The binder, an antibody Fv, covers a broad surface of an HNH domain-containing protein from the Terrabacteria group. This surface runs from the target's N-terminal loops across short strands to a helical patch, and mixes polar, charged and hydrophobic side chains.

Target sequence: MAKTSKSANRCVYCGSEGPLTVDHVVPISRWREFGVRRMVLDNKSNRVWACLPCNHAKGSMSPQEWFERHPDYRERFLKEAKYLSDTVKRIAGLL

Starting Fv: VH: QVQLVQSGAEVKKPGASVKVSCKASGYTFDEGVINWMRQAPGQGLEWMGWINTYDGGTTYADKFQGRVTFTLDTSISTAYMELSRLRSDDTAVYYCARYVITSDKRLSEKWGQGTLVTVSS VL: DVVMTQSPLSLPVTLGQPASISCRSSQSLRFVHGKSFLHWYLQKPGQSPQLLIYLASNRAWGVPDRFSGSGSGTDFTLKISRVEAEDVGVYYCMQVLPGSSTFGQGTKLEIK

Predicted starting complex, target first:
Amino acid sequence: MAKTSKSANRCVYCGSEGPLTVDHVVPISRWREFGVRRMVLDNKSNRVWACLPCNHAKGSMSPQEWFERHPDYRERFLKEAKYLSDTVKRIAGLL
Amino acid sequence: QVQLVQSGAEVKKPGASVKVSCKASGYTFDEGVINWMRQAPGQGLEWMGWINTYDGGTTYADKFQGRVTFTLDTSISTAYMELSRLRSDDTAVYYCARYVITSDKRLSEKWGQGTLVTVSS
Amino acid sequence: DVVMTQSPLSLPVTLGQPASISCRSSQSLRFVHGKSFLHWYLQKPGQSPQLLIYLASNRAWGVPDRFSGSGSGTDFTLKISRVEAEDVGVYYCMQVLPGSSTFGQGTKLEIK
Repeated sequence: MAKTSKSANRCVYCGSEGPLTVDHVVPISRWREFGVRRMVLDNKSNRVWACLPCNHAKGSMSPQEWFERHPDYRERFLKEAKYLSDTVKRIAGLL
Repeated sequence: QVQLVQSGAEVKKPGASVKVSCKASGYTFDEGVINWMRQAPGQGLEWMGWINTYDGGTTYADKFQGRVTFTLDTSISTAYMELSRLRSDDTAVYYCARYVITSDKRLSEKWGQGTLVTVSS
Repeated sequence: DVVMTQSPLSLPVTLGQPASISCRSSQSLRFVHGKSFLHWYLQKPGQSPQLLIYLASNRAWGVPDRFSGSGSGTDFTLKISRVEAEDVGVYYCMQVLPGSSTFGQGTKLEIK
């Protein structure tokens, strides 16, 4: 069978193939908690592609809570996430 | 509200191709996958595959590999499914669908209204 | 590859009574985070399917709380605590593992 074009993207956290969804790395609903305006978080600079199970499991956790539970996801995330703002990275504890 | 509006019914002869469109409104088109399904008259649902709107990557169910092609036109928020070398058992209603995730992380899924494709001589 | 088997295929129910639909997969649907990759759908007469339950047990947005899903791995159950006239239609389970998806054959729920 000739190889068809498959999505090259995998879940930024667990690396699984399959349909991906958008996850806001810093949860928009908690914008006041992080001391930023909502529009800073409702932005492409805060978005990554994640599988539905990871998106659901992460829910509204902060990135720090999420990566404490899943250190292996943090490792992959650092390699794969692109275009995050410095603000998002600082909140996520990556700067 | 999020809506998926599909193109109208088609009547085709065996051996022809059909291209069904699925136009999205009320959300950002490039933020997910679009699934394609079909349902023959009086039968159950059958998954055909999906296309990732982010990068255009596709996965096709084995049954349709080599006959189906999914494409996108992001400028008009539209996905397409093209099925070639039609035969009478391709007569079905064809659906597009996609996840919609609310800001509180609840899942919804929107389906198009369906497109009847009839293949007859 | 993954075969999804529903039972019963026909389910007549008295209005106001509970209903239960079983779905079994030929292989485990448990994957990332121990979640089972199974969805439940309802197709009302003349309509497109609608998502009811995702990842085995989570109600989709807007779905009444009389619908619940349970099970993991290979055995799954959809329950309706009190059937209403608007619940008539065909119920499908769908496995959504990465790589491919498969629907069950459907369970037609009717009010008797």

All structures and binding effects described here are computed, and none has been measured. Residues are numbered sequentially along each chain, without an antibody numbering scheme.

In the starting model, heavy-chain CDR-H2 lies along the target's N-terminal loop at Ser5 and Ser7, while CDR-H3 reaches target Thr21, Asp23, Leu52 and Asn55. Light-chain CDR-L1 and CDR-L2 cover the target helix bearing Pro53 and His56. Each mutant is compared with the parent sequence, meaning the best design up to that point, and changes are carried forward only where stated.

Light-chain F31L is predicted to impair binding. Phe31, in CDR-L1, rests against target Ser16 in the parent sequence. The leucine mutant cannot be placed reliably on the target, so there are no new contacts from which to explain the result.

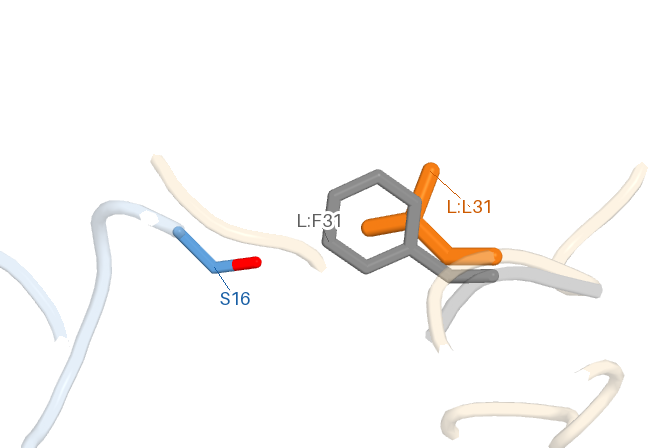
Light-chain F31L beside target Ser16, with the old side chain gray, the new one orange and target residues blue, as in all close-ups. The close-ups each come from a single predicted structure, whose polar contacts are dashed; only those that persist from model to model count as bonds in the text.

Heavy-chain T58E + light-chain L55M is disfavored by the calculation. Heavy-chain Thr58 hydrogen-bonds to the backbone of target Ser5, whereas glutamate only grazes target Lys3. In CDR-L2, methionine keeps the leucine's contacts with target Pro53 and His56 but loses Leu52. Either loss could contribute, and the paired changes cannot be separated.

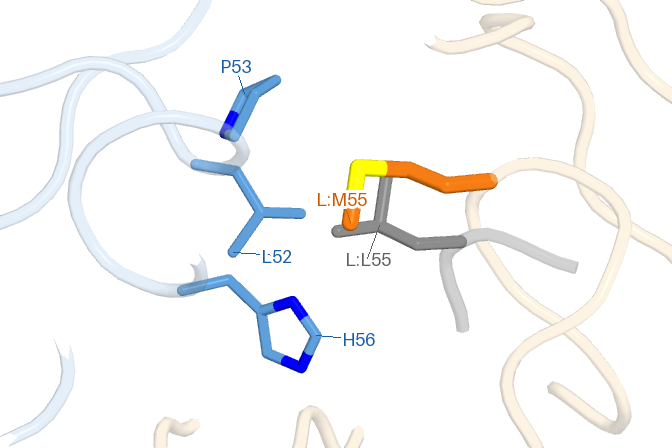
Light-chain L55M with target Leu52, Pro53 and His56.

With light-chain P98E, predicted affinity is about the same. The CDR-L3 proline lies against target Glu17, and its replacement finds no consistent partner. Light-chain Phe31 and Phe37 gain contacts with target Pro53 and Leu52, respectively, which may compensate.

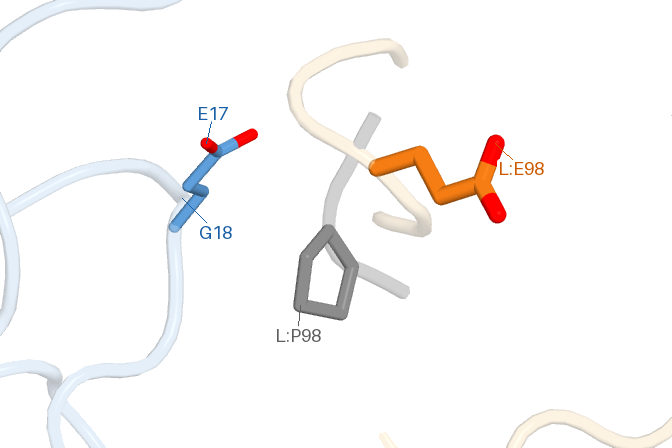
Light-chain P98E with target Glu17 and Gly18.

Heavy-chain E31L is predicted to leave binding essentially unchanged. Glu31, in CDR-H1, touches target Val22 and forms a salt bridge with target Arg47. Leucine cannot pair with the charge but packs against both residues, while heavy-chain Thr28 gains a hydrogen bond to the arginine. The salt bridge therefore appears replaceable.

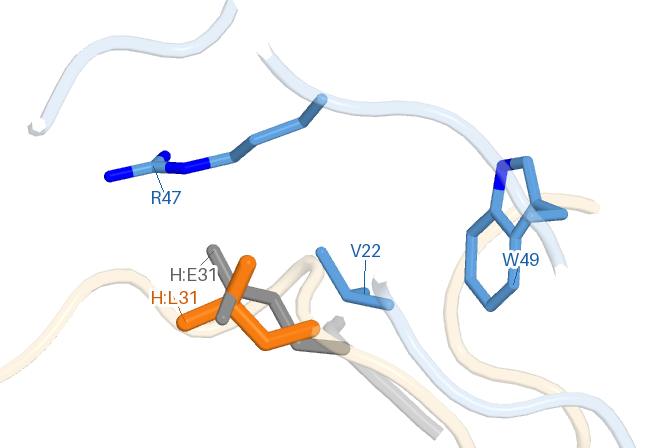
Heavy-chain E31L with target Val22, Arg47 and Trp49.

For heavy-chain G32F+T58D, predicted affinity is lower. In the parent sequence, Gly32 of CDR-H1 lies just within reach of target Leu20 and Trp49, and Thr58 of CDR-H2 bonds to the target backbone at Ser5. The mutant has no dependable modelled arrangement, so crowding by phenylalanine and a poor fit of aspartate remain conjectures.

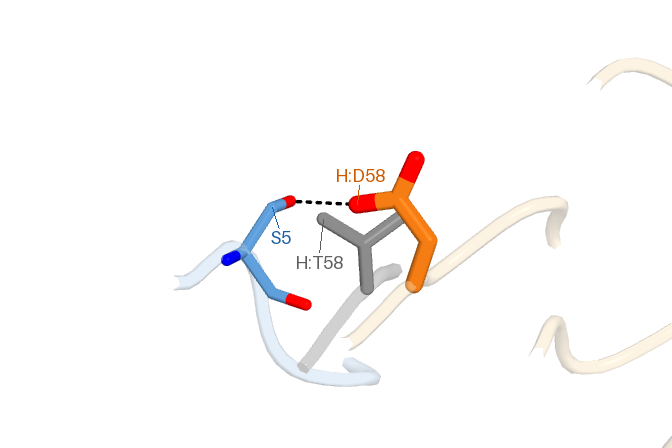
Heavy-chain T58D beside target Ser5.

Heavy-chain N52L+G57D is predicted to destabilize the complex greatly. Both positions are in CDR-H2, where Asn52 hydrogen-bonds to target Ser7 and Gly57 skims target Ser5, Lys6 and Ser7. The mutant's placement is uncertain. Leucine cannot make a side-chain hydrogen bond, and aspartate adds bulk and charge close to the target loop, so either change could be responsible.

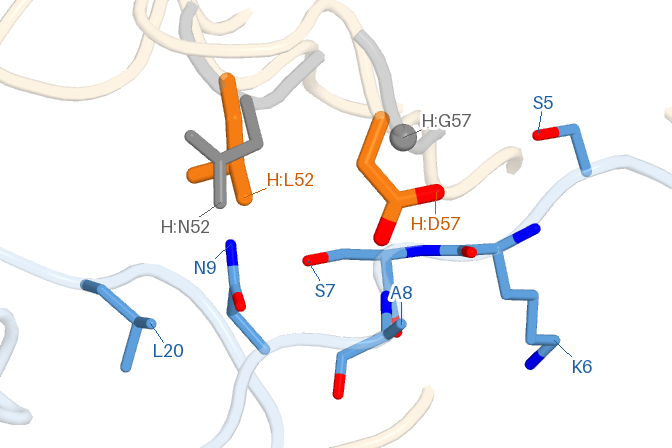
Heavy-chain N52L+G57D laid onto the pose of the parent sequence, with target Ser5 through Asn9 and Leu20.

The calculation treats heavy-chain W50Y+D55N as roughly neutral. Tyrosine, smaller than the tryptophan it replaces in CDR-H2, retains contact with target Pro19 but gives up Ser7 and Gly18. At heavy-chain position 55, asparagine hydrogen-bonds to target Asn9 where aspartate bonds to target Ser7, suggesting that one polar partner can stand in for another.

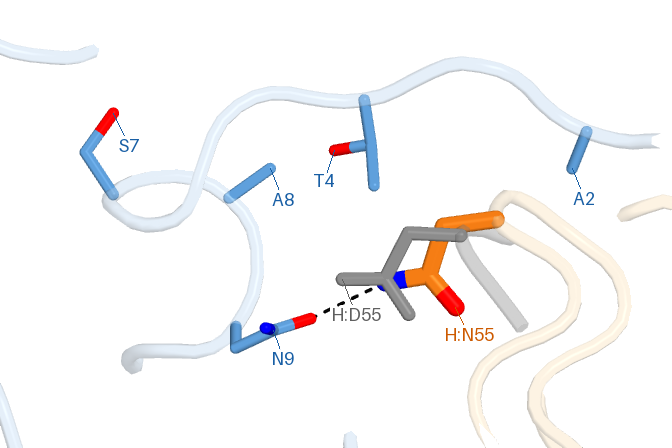
Heavy-chain D55N with target Ala2, Thr4, Ser7, Ala8 and Asn9.

With heavy-chain I101M+S103E, predicted affinity is much higher, and this mutant becomes the parent sequence. In CDR-H3, Ile101 contacts target Thr21, whereas the more flexible methionine lies against target Asn55. Heavy-chain Ser103 has no regular partner, but glutamate reaches target Ile28 and forms a salt bridge with Arg38, despite the nearby negative charge of target Asp42. Its length and charge plausibly suit this site, although the gain cannot be assigned to either change alone.

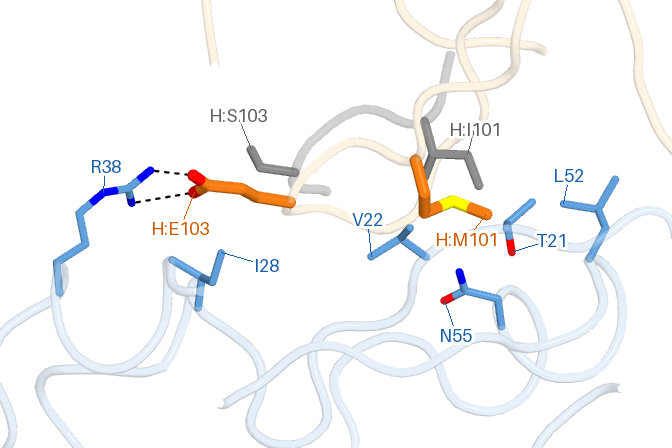
Heavy-chain I101M+S103E with target Thr21, Val22, Ile28, Arg38, Leu52 and Asn55.

Heavy-chain G32F + light-chain P98T is strongly disfavored by the calculation. The glycine only brushes target Trp49, while phenylalanine meets target Thr21. However, heavy-chain Asn52 and Asp55 lose their hydrogen bonds to target Ser7 and the Ala8 backbone, respectively. Threonine also drops the proline's contact with target Glu17. Because that loss is tolerated in light-chain P98E, disturbance of CDR-H2 by the added ring seems the likelier cause.

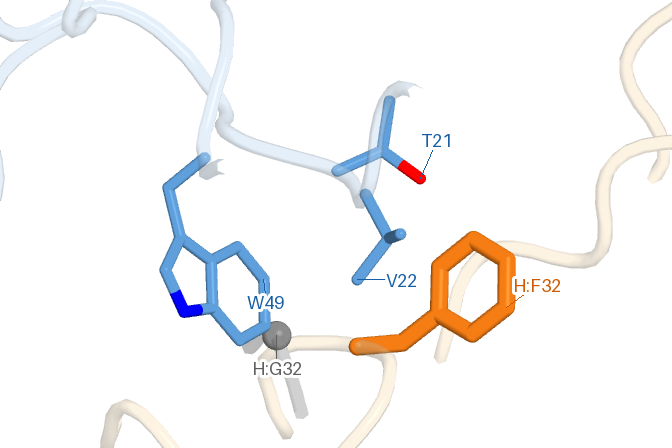
Heavy-chain G32F with target Thr21, Val22 and Trp49.

Heavy-chain W50D+T53W has little effect on predicted affinity. In the current parent sequence, these CDR-H2 residues make only marginal contact with target Pro19 and Trp49, respectively, and neither replacement engages the target consistently. There seems to be little to lose at either position in this background.

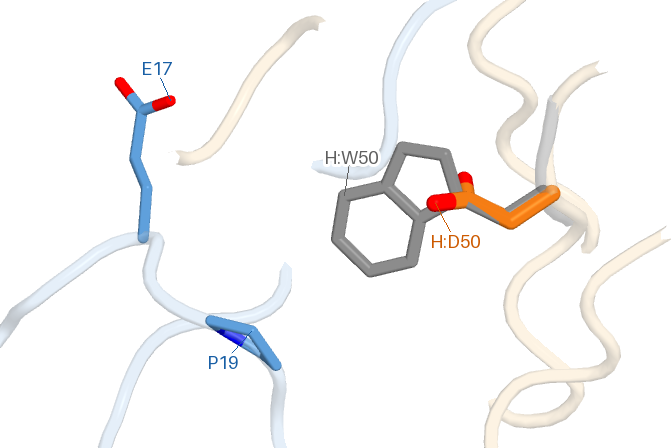
Heavy-chain W50D with target Glu17 and Pro19.

Heavy-chain G57A + light-chain Y54K is predicted to impair binding severely. The light-chain framework tyrosine packs against target Leu52 and His56 and hydrogen-bonds to the histidine; lysine keeps only the packing against His56. Alanine presses on target Ser7, which glycine merely skims. The Fv shifts, and heavy-chain Asn52 and Asp55 lose contacts with the same loop. Both the missing ring and the added methyl group are plausible causes.

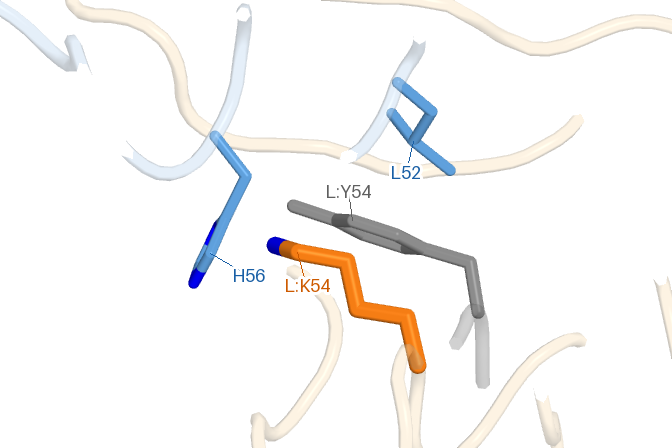
Light-chain Y54K with target Leu52 and His56.

Light-chain R30L+F37L is predicted to stabilize the complex, and both changes are carried forward. Neither residue at CDR-L1 position 30 has a lasting target contact. At position 37, leucine preserves the phenylalanine's contact with target Pro53 and adds target Pro19, while neighboring light-chain Phe31 and Val32 also gain contacts. A smaller aliphatic side chain may fit better between the prolines, though an indirect effect of removing the arginine is possible.

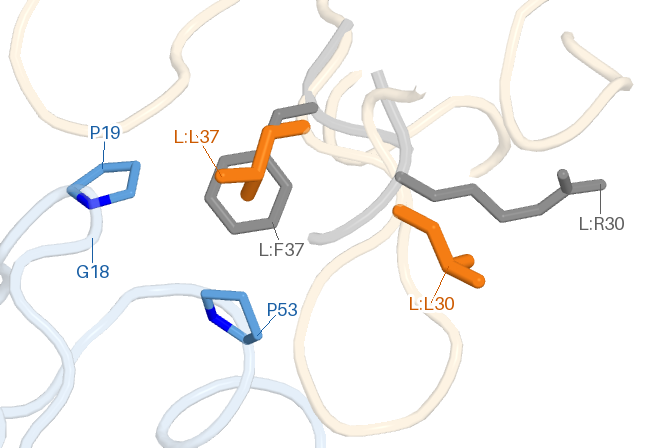
Light-chain R30L+F37L with target Gly18, Pro19 and Pro53.

For heavy-chain E103S + light-chain H33F, predicted affinity is lower. Returning to serine removes the salt bridge with target Arg38 and the contact with Ile28. In CDR-L1, phenylalanine keeps the histidine's contacts with target Pro53, Cys54, Ala57 and Tyr73 and adds Trp66 and His70, but cannot hydrogen-bond to Tyr73. Broader packing apparently does not make up for the lost polar interactions.

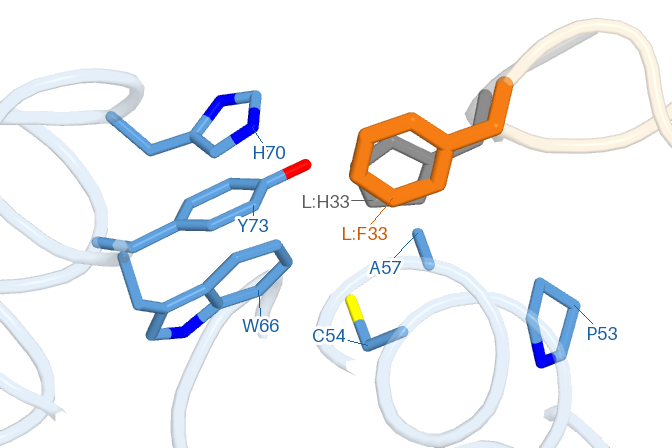
Light-chain H33F with target Pro53, Cys54, Ala57, Trp66, His70 and Tyr73.

Heavy-chain D55N on its own leaves predicted binding much as it is. The aspartate now lies against target Ala8, and asparagine again hydrogen-bonds to target Asn9. Together with the earlier mutant containing this change, the result suggests that a negative charge is unnecessary here.

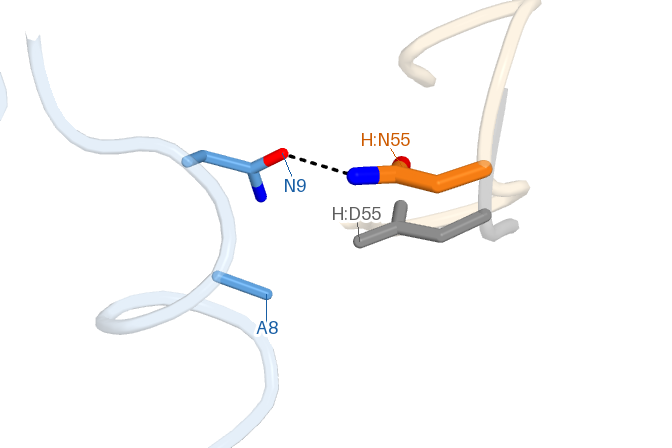
Heavy-chain D55N beside target Ala8 and Asn9.

Light-chain F31V is predicted to improve binding and enters the parent sequence. Phenylalanine contacts target Ser16, Gly18 and Pro53, whereas valine touches only Pro53. Across the interface, heavy-chain Asn52 and Asp55 regain contact with target Ser7, including the aspartate's hydrogen bond. The compact, beta-branched side chain may let the Fv settle more favorably. Smaller size alone is not a sufficient explanation, since light-chain F31L is disfavored, albeit in a different background.

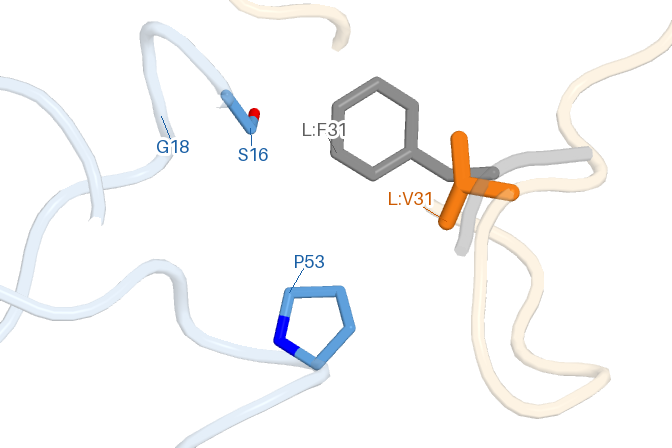
Light-chain F31V with target Ser16, Gly18 and Pro53.

Heavy-chain K105N + light-chain H33M is predicted to destabilize the complex. The CDR-H3 lysine forms a salt bridge with target Asp23 and a hydrogen bond with target Asn55. Asparagine trades these for a bond to the target backbone at His56. Methionine stays against target Pro53, Cys54 and Ala57 and reaches His70, but loses the histidine's contacts with Trp66 and Tyr73, hydrogen bond included. Each change removes a specific polar interaction, and either may account for the decline.

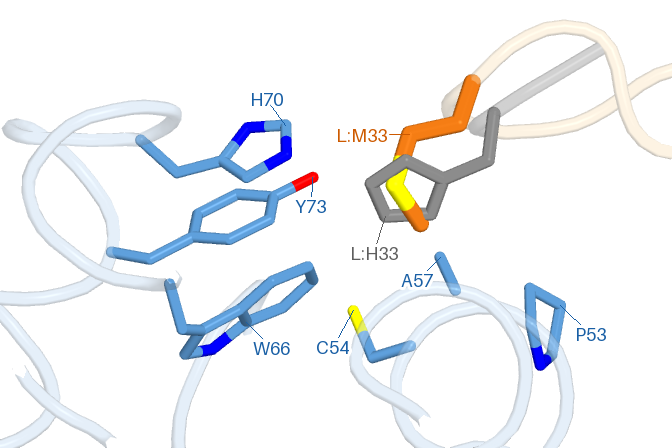
Light-chain H33M with target Pro53, Cys54, Ala57, Trp66, His70 and Tyr73.

Heavy-chain G56T+G57Q is disfavored by the calculation. Position 56 of CDR-H2 has no consistent target contact before or after, and glutamine only grazes target Asn9 in place of the glycine's light contact with Ser5 through Ser7. Heavy-chain Trp50 and Asn52 both lose hold of target Ser7. The glycines may permit a turn or a close approach that larger residues hinder.

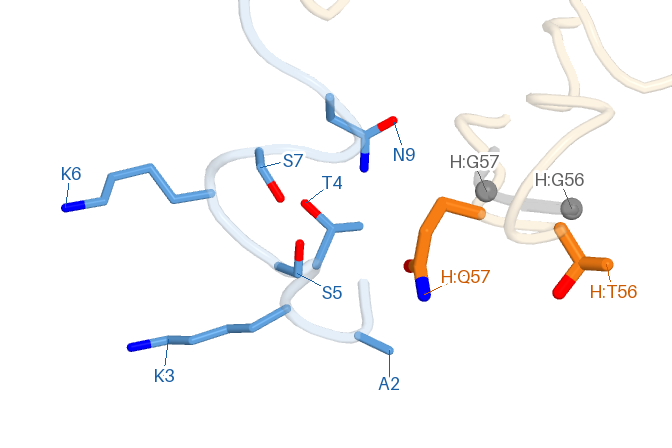
Heavy-chain G56T+G57Q with target Ala2 through Ser7 and Asn9.

The best design overall carries heavy-chain I101M+S103E and light-chain R30L+F31V+F37L. Its predicted affinity is much higher than that of the starting Fv, and its interface is modelled with confidence.

Final Fv: VH: QVQLVQSGAEVKKPGASVKVSCKASGYTFDEGVINWMRQAPGQGLEWMGWINTYDGGTTYADKFQGRVTFTLDTSISTAYMELSRLRSDDTAVYYCARYVMTEDKRLSEKWGQGTLVTVSS VL: DVVMTQSPLSLPVTLGQPASISCRSSQSLLVVHGKSLLHWYLQKPGQSPQLLIYLASNRAWGVPDRFSGSGSGTDFTLKISRVEAEDVGVYYCMQVLPGSSTFGQGTKLEIK

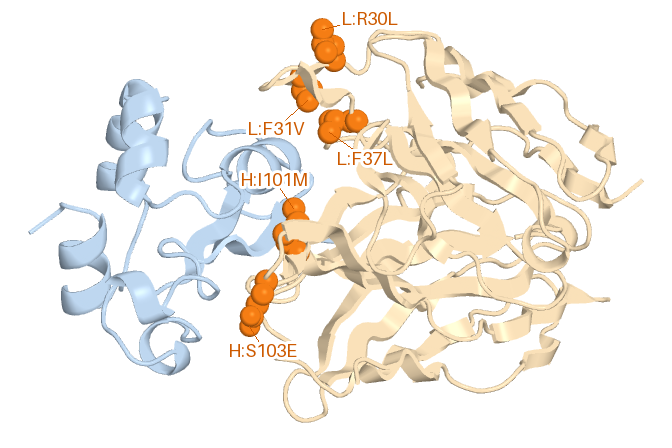
The whole final complex, with the target pale blue, the binder pale orange and side chains that differ from the start as orange spheres.

Against this target, the predictions favor a CDR-H3 with long, complementary charged side chains: heavy-chain Glu103 facing target Arg38 and heavy-chain Lys105 facing target Asp23. Beside them, flexible heavy-chain Met101 lies on the target helix. On the light chain, they favor compact aliphatic residues, Val31 and Leu37, around target Pro53, with light-chain Leu55 covering the same helix. They also favor rings that both pack and hydrogen-bond, namely light-chain His33 at target Tyr73 and light-chain Tyr54 at target His56. Along the target's N-terminal loop, the preferred arrangement keeps the hydrogen bonds of heavy-chain Asn52 and Thr58 to target Ser7 and Ser5.

The predictions argue against adding side chains at heavy-chain Gly32 and Gly57, placing an acid at heavy-chain position 58, or replacing light-chain His33 with a nonpolar residue. Heavy-chain positions 31, 50, 53 and 55 tolerate the changes tried. Apart from light-chain position 31, the preferences rest on paired changes and modelled contacts, so each residue's share remains an inference.